# Reading a nanobody interface on a bS18 acetyltransferase

The surface this nanobody covers combines strands carrying acidic, basic and hydrophobic side chains with neighbouring loops and helices. It belongs to the [ribosomal protein bS18]-alanine N-acetyltransferase of Asaia. Every structure and change in binding described here comes from computation, not experiment.

Target: MTALRIEPARPCHAAVCSAVHEACFPEAERWTRDAFHALLGTPGALGWLSLDGDQPRGLILVRQAGDEAEILTLGVHPACRRQGLARALLDHAVAFLAQRAVEALFLEVSTTNGAALALYACCGFRSCGLRKRYYPDGSDAQVLRHDLTSVIL

Starting nanobody: QVQLVESGGGLVQPGGSLRLSCAASGFTFSNYNVGWYRQAPGKQRELVARFQAGGGKYYADSVKGRFTISGDNAKNTVYLQMNSLKPEDTAVYYCNADPFGVLLRREAEDYWGQGTQVTVSS

In silico complex, binder last:
Amino acid sequence: MTALRIEPARPCHAAVCSAVHEACFPEAERWTRDAFHALLGTPGALGWLSLDGDQPRGLILVRQAGDEAEILTLGVHPACRRQGLARALLDHAVAFLAQRAVEALFLEVSTTNGAALALYACCGFRSCGLRKRYYPDGSDAQVLRHDLTSVIL
Amino acid sequence: QVQLVESGGGLVQPGGSLRLSCAASGFTFSNYNVGWYRQAPGKQRELVARFQAGGGKYYADSVKGRFTISGDNAKNTVYLQMNSLKPEDTAVYYCNADPFGVLLRREAEDYWGQGTQVTVSS
């Protein structure tokens, strides 16, 4: 198995981020190059790519605001699923945020997305809210929180 | 403050076209999902099309293939191109801006425009 690297994503990587996102999501949900360029350039934006050699295989984008942060998108190339890449990207982001004194990490996910809900539950996320009929298909958004202030030495 | 102004509504014959505009001030699209809703008399407001903060797009089944949502970052404007219009498309069309992400939503609510009338009639 090739060693996987996790590298920071910057606005100049917007095309690469868009290409990975395109591979991860249906056409209607894909983020454009311009959207990644804009989002990665905002205050508090933090992005990482997982690479297999020179091939980008996964992406996480978060936004930090003070002692809180949120995951804006997390995607892993379909050919690389079940190899722990999503967990690896998430663990990397969590470790980075904890070192920056972030106390809580949030995200929103459809209540119908069982695979994502299972992943986040295994990674220490707990439900902290619900937004009824938030998504265009009429599904609810589950708000999840990961507390980063656990005893750490 | 976020402010949304719709324009481009009017009277059109069946099969005709209209282009709606939603000009935004007080924010940039990168932090908001922007969508079009419509409400016909006596009916509930329904989502027609949505331009996600990341650039993704959603369309209601009743308008797929006929309507196209797009954005122009330089003008901070979102458009709805409506082709092959039918009498059942008659409604007041509203622009909506929804904060993208948990953290922004805590500090901001949805914003709505005043609406623009679209009438499809012979």

Numbering runs sequentially along each chain, not by an antibody scheme. Each candidate mutates the incumbent, the best nanobody so far, and is compared with it.

## Arginine 105 to tyrosine

Problem: In CDR3, Arg105 forms a salt bridge with target Glu108, hydrogen-bonds to Tyr134 and packs against both Tyr134 and the like-charged Arg131. What does tyrosine do here?

Solution: Predicted binding improves, giving a new incumbent. Tyr105 keeps only the packing on target Arg131, while binder Pro99 gains a backbone hydrogen bond to that residue. Relief of charge repulsion may outweigh the lost salt bridge.

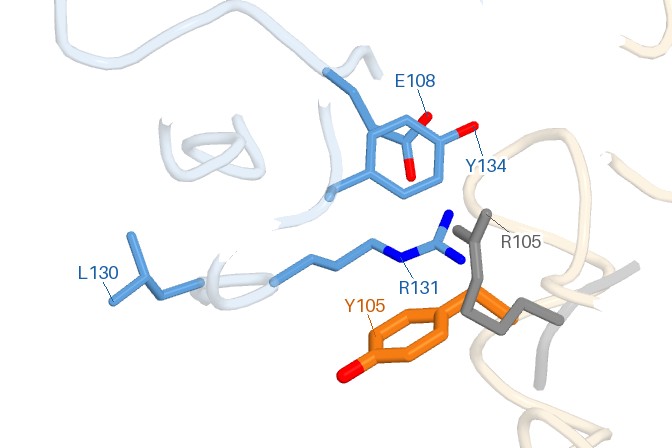
Arginine 105 to tyrosine near target Glu108, Arg131 and Tyr134, with the old side chain gray, the new orange and target residues blue. Here and below, any dashes link polar atoms that lie close in one sampled model; the text goes by what most predictions agree on, which may be fewer bonds.

## Glycine 56 to alanine

Problem: Gly56 in CDR2 now only grazes target Ala28 and Arg30. Does adding a methyl group matter?

Solution: Predicted binding is essentially unchanged, and the incumbent stays. Ala56 rests against target Glu29, apparently with little net benefit.

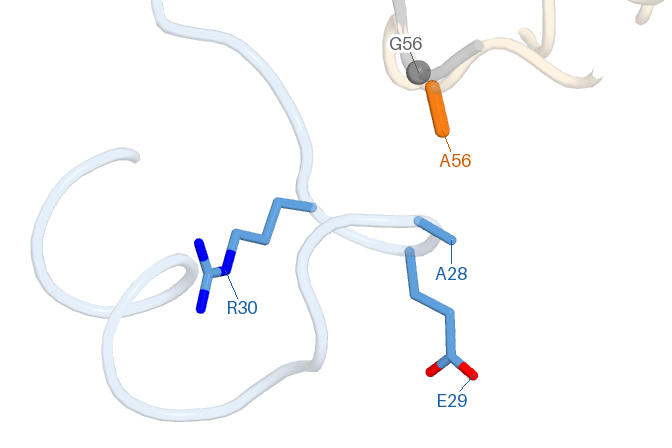
Glycine 56 to alanine beside target Ala28, Glu29 and Arg30.

## Glycine 54 to phenylalanine, lysine 57 to threonine

Problem: In CDR2, Gly54 shares a backbone hydrogen bond with target Thr32, and Lys57 brushes Ala28. How does replacing both fare?

Solution: The pair is predicted to strengthen binding and is carried forward. Phe54 keeps the bond and packs against target Trp31, Ala35 and Leu39, while Thr57 still only brushes Ala28. Binder Gly56 regains its original backbone bond to target Arg30. Covering a hydrophobic patch is a plausible explanation, though neither mutation is tested alone.

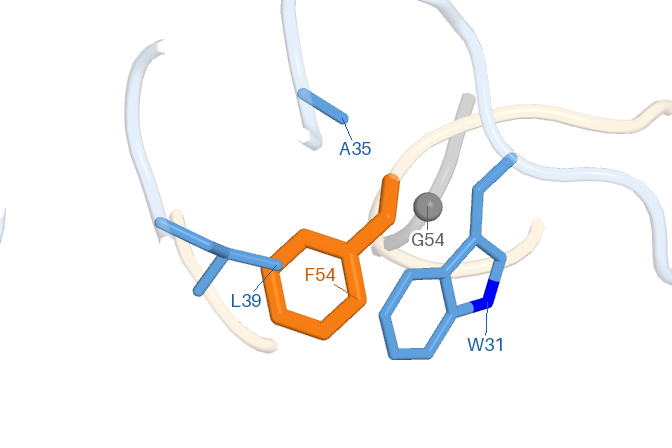
Glycine 54 to phenylalanine with target Trp31, Ala35 and Leu39.

## Glycine 56 to asparagine

Problem: Gly56 bonds backbone to backbone with target Arg30. What follows from giving it an amide side chain?

Solution: The modelled interaction gets weaker. Asn56 keeps that bond and adds one to the backbone of target Glu27, but binder Phe54 loses its bond to target Thr32. The side chain may nudge the loop out of register.

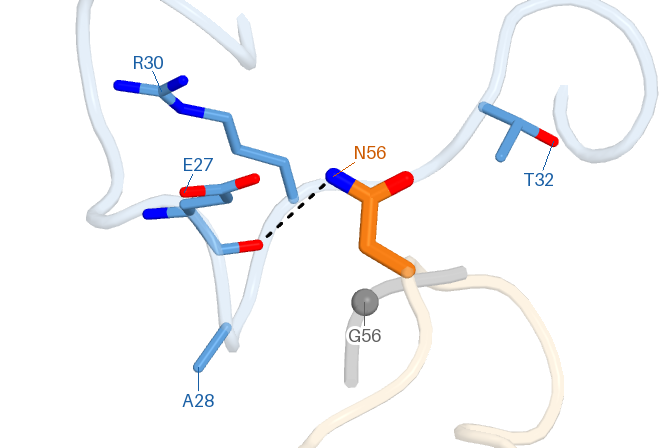
Glycine 56 to asparagine among target Glu27, Ala28, Arg30 and Thr32.

## Phenylalanine 54 to glycine, phenylalanine 100 to leucine

Problem: Phe54 covers target Trp31, Ala35 and Leu39, while Phe100 in CDR3 touches Trp31 and Leu72. What happens without either ring?

Solution: This candidate is predicted to bind worse. Gly54 retains only the backbone bond to target Thr32. Leu100 touches Trp31 and gains a backbone bond to Arg63, but leaves Leu72. Reduced hydrophobic burial probably matters, though the blame cannot be divided.

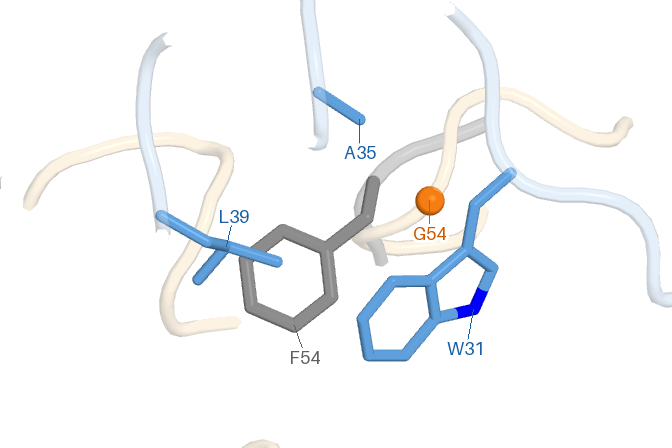
Phenylalanine 54 to glycine by target Trp31, Ala35 and Leu39.

## Aspartate 98 to glutamate

Problem: Asp98 in CDR3 forms a salt bridge with target Arg131 and leans on Tyr134. Does a longer acid change anything?

Solution: Predicted binding holds about level, so Asp98 stays. Glu98 makes the same contacts, suggesting that either length can deliver the charge.

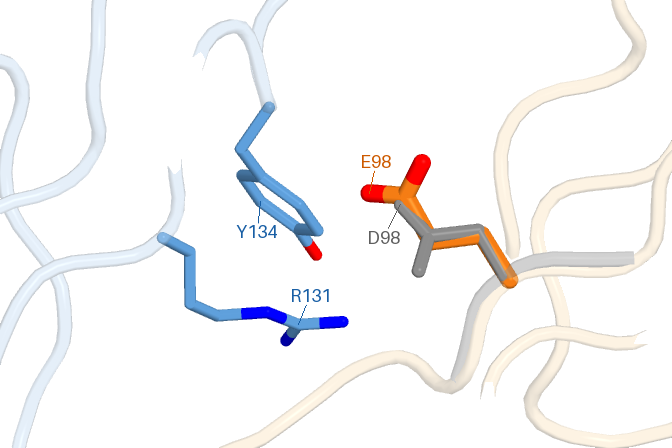
Aspartate 98 to glutamate next to target Arg131 and Tyr134.

## Alanine 53 to proline

Problem: Ala53 in CDR2 makes no lasting contact with the target. What is the effect of proline?

Solution: The result is a predicted gain, and a new incumbent. Pro53 makes no lasting contact either, but binder Thr57 gains a backbone bond to target Ala28, and binder Arg106 packs on target Phe106. Binder Phe100 slips off target Leu72. Proline restricts the backbone and may hold CDR2 in a suitable shape.

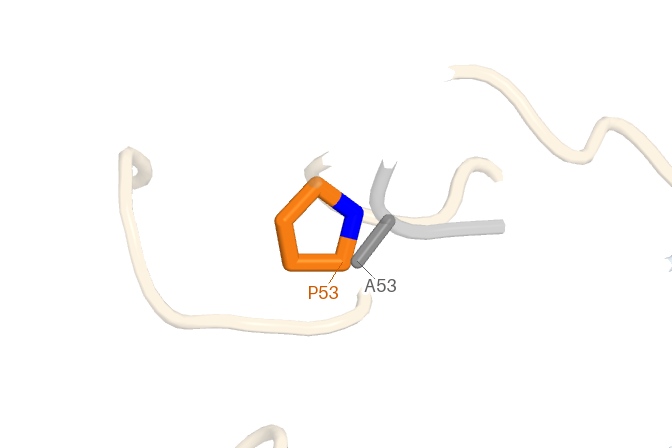
Alanine 53 to proline, with no target residue near enough to draw.

## Threonine 57 to valine

Problem: Thr57 shares a backbone hydrogen bond with target Ala28. What if a methyl replaces its hydroxyl?

Solution: There is no clear change in predicted binding, and Thr57 remains. Val57 keeps the bond, so the hydroxyl seems dispensable.

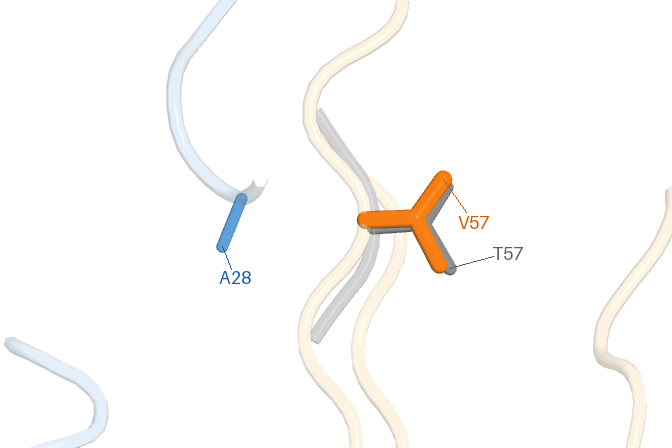
Threonine 57 to valine beside target Ala28.

## Alanine 108 to glycine

Problem: Ala108 in CDR3 has no persistent target contact. Does removing its methyl register?

Solution: Predicted binding is reduced. Gly108 also stays clear of the target, while binder Gly101 gains a backbone bond to target Arg131 and binder Phe54 loses its bond to target Thr32. Direct contacts explain little, but glycine may loosen the loop.

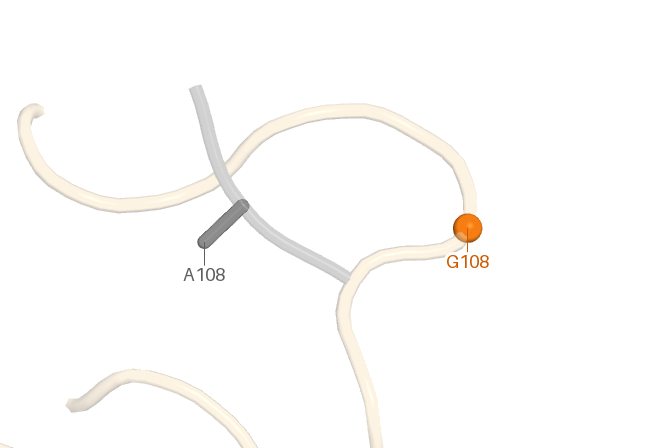
Alanine 108 to glycine, with the old binder laid onto the new pose and no target residue close enough to draw.

## Phenylalanine 100 to methionine

Problem: Phe100 packs against target Trp31. How does a flexible hydrophobic side chain compare?

Solution: Methionine is predicted to weaken binding. It still touches Trp31, so the contacts alone do not explain the loss. A flat, rigid ring may suit tryptophan better, consistent with the earlier candidate containing Leu100.

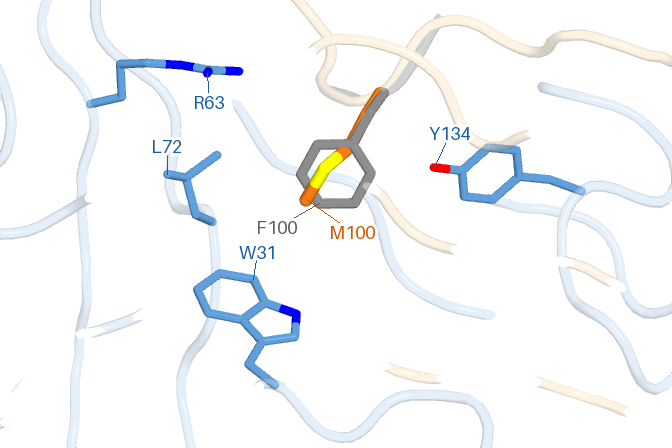
Phenylalanine 100 to methionine near target Trp31, Arg63, Leu72 and Tyr134.

## Arginine 50 to lysine, phenylalanine 54 to lysine

Problem: Arg50 in CDR2 hydrogen-bonds to the backbone of target Tyr134, and Phe54 lies on Trp31, Ala35 and Leu39. What do two lysines bring?

Solution: They bring a large predicted loss. Both keep their predecessors' contacts, although binder Thr57 loses its bond to target Ala28. Placing a charge on the hydrophobic patch is probably costly, but Lys50 may also contribute.

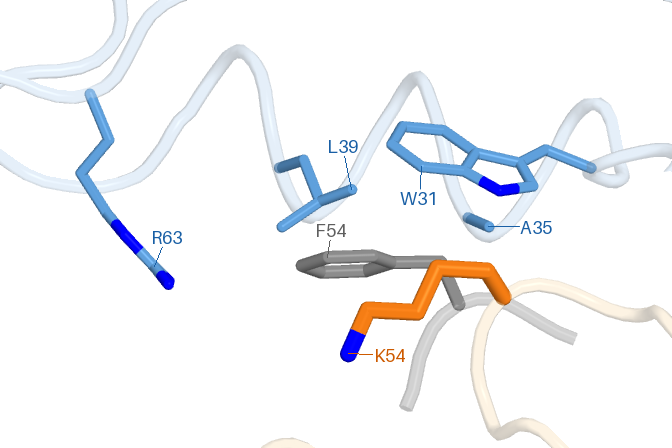
Phenylalanine 54 to lysine with target Trp31, Ala35, Leu39 and Arg63.

## Arginine 50 to asparagine

Problem: Arg50 reaches the backbone of target Tyr134. How does a shorter, neutral hydrogen-bond donor perform?

Solution: The modelled interaction weakens. Asn50 holds no steady contact, and binder Gly56 loses its bond to target Arg30. Asparagine is probably too short to span the gap.

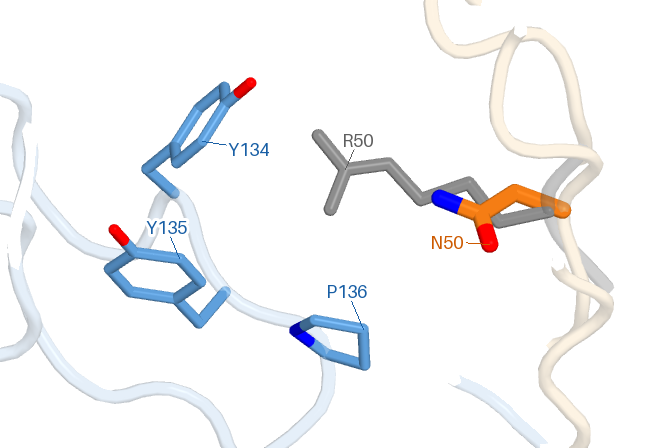
Arginine 50 to asparagine near target Tyr134, Tyr135 and Pro136.

## Asparagine 31 to leucine, valine 102 to phenylalanine

Problem: Asn31 in CDR1 skims target Arg63. Val102 in CDR3 packs against target Phe106, Leu107, Glu108 and Val143, and its backbone bonds to Glu70. What does more hydrophobic character do?

Solution: Predicted binding falls. Leu31 still only skims Arg63. Phe102 adds a backbone bond to target Glu108 but loses Leu107, and binder Arg106 leaves target Phe106. The ring may fit this recess poorly, though its effect is not isolated.

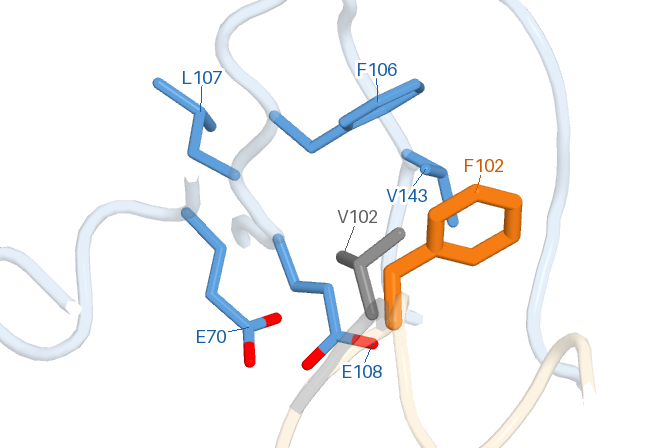
Valine 102 to phenylalanine among target Glu70, Phe106, Leu107, Glu108 and Val143.

## Glycine 56 to alanine, leucine 104 to alanine

Problem: Gly56 has its backbone bond to target Arg30, while Leu104 in CDR3 makes no regular contact. How do two alanines fare?

Solution: Together they are predicted to bind worse. Ala56 trades that bond for packing on target Glu29, Ala104 remains out of contact, and the binder's backbone bonds to target Thr32 and Ala28 disappear. Ala56 was neutral before these CDR2 bonds were all in place, so it may now disturb them, or losing Leu104 may be responsible.

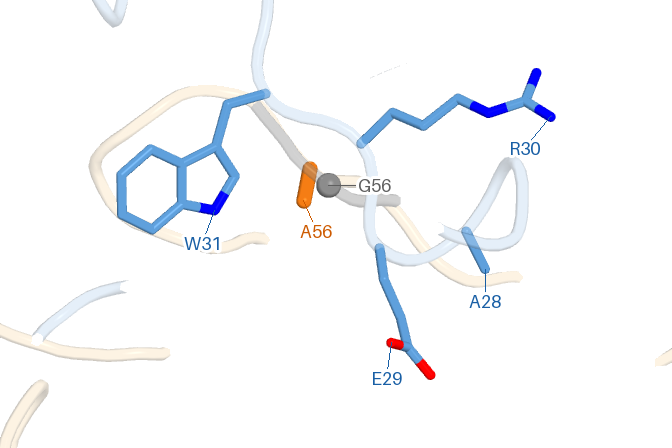
Glycine 56 to alanine beside target Ala28, Glu29, Arg30 and Trp31.

## Glycine 101 to leucine, valine 102 to isoleucine

Problem: Gly101 in CDR3 lightly touches target Glu70, Glu108, Arg131 and Tyr134, while Val102 sits against the strands. What comes of enlarging both?

Solution: Predicted binding is greatly reduced. The complex cannot be modelled reliably, so new contacts are unknown. Crowding is plausible, from either mutation or both.

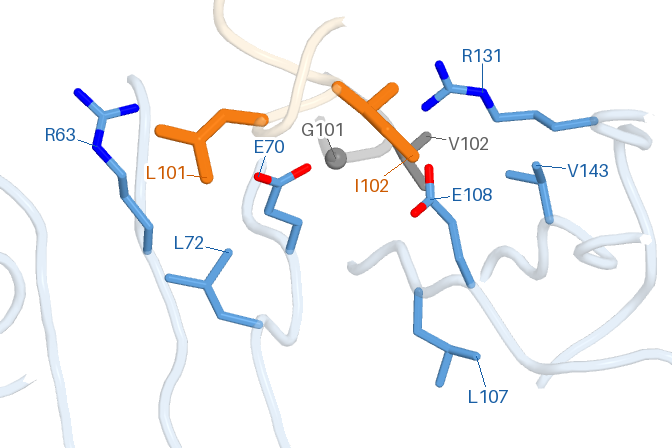
Glycine 101 to leucine and valine 102 to isoleucine near target Glu70, Glu108, Arg131 and Val143.

## Leucine 103 to valine

Problem: Leu103 in CDR3 lies against target Glu68, Ala69, Glu70 and Phe106, with a backbone bond to Glu70. How much does a shorter side chain matter?

Solution: The predicted loss is large. Val103 loses only target Ala69 directly, but binder Asp98 loses its salt bridge, Val102 leaves target Leu107, and Phe54 loses its bond to target Thr32. New contacts from binder Gly101 and Leu104 apparently cannot compensate. Leucine's length and branching may seat the whole loop.

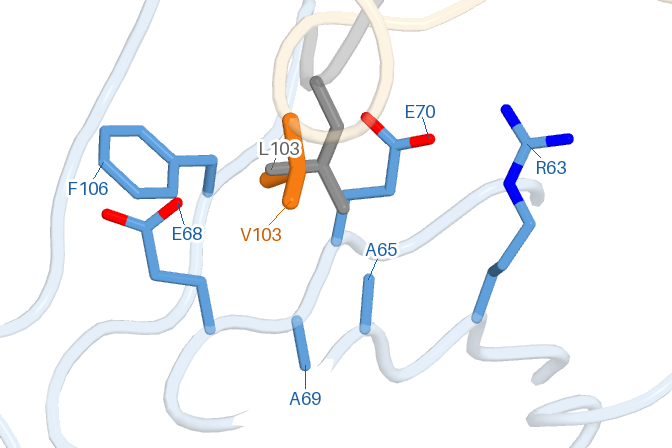
Leucine 103 to valine near target Glu68, Ala69, Glu70 and Phe106.

## What this target wants

The best design carries Pro53, Phe54, Thr57 and Tyr105. It is predicted to bind far better than the start, with moderate confidence in the modelled interface.

Final nanobody: QVQLVESGGGLVQPGGSLRLSCAASGFTFSNYNVGWYRQAPGKQRELVARFQPFGGTYYADSVKGRFTISGDNAKNTVYLQMNSLKPEDTAVYYCNADPFGVLLYREAEDYWGQGTQVTVSS

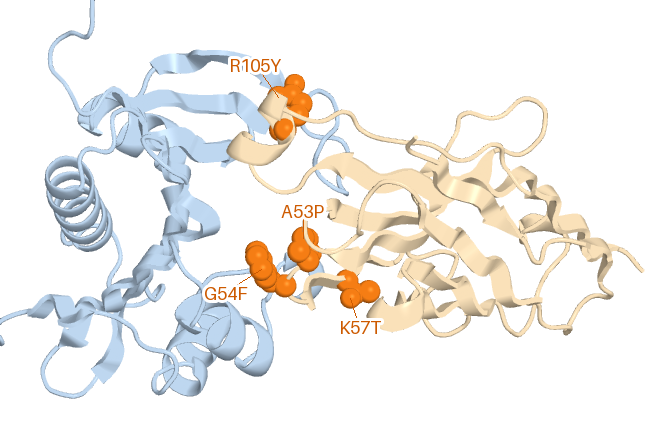
The final complex, with the target pale blue, the binder pale orange and side chains that differ from the start as orange spheres.

In CDR3, the predictions favor aromatic Phe100 against target Trp31, with compact Gly101 and Val102 and the longer Leu103 along the strands. Target Arg131 suits an acid at binder position 98 and a neutral tyrosine at 105. Binder Arg106 pairs with target Glu68, though it is never varied.

In CDR2, they favor long Arg50 reaching target Tyr134, rigid Pro53, and Phe54 over target Trp31, Ala35 and Leu39. Gly56 and either threonine or valine at 57 support backbone bonds to target Arg30 and Ala28.

The predictions argue against shortening binder positions 50 or 103, replacing the ring at 100, and putting asparagine at 56 or glycine at 108. With less certainty, because those mutations come in pairs, they also discourage charge at 54 and added bulk at 101 and 102.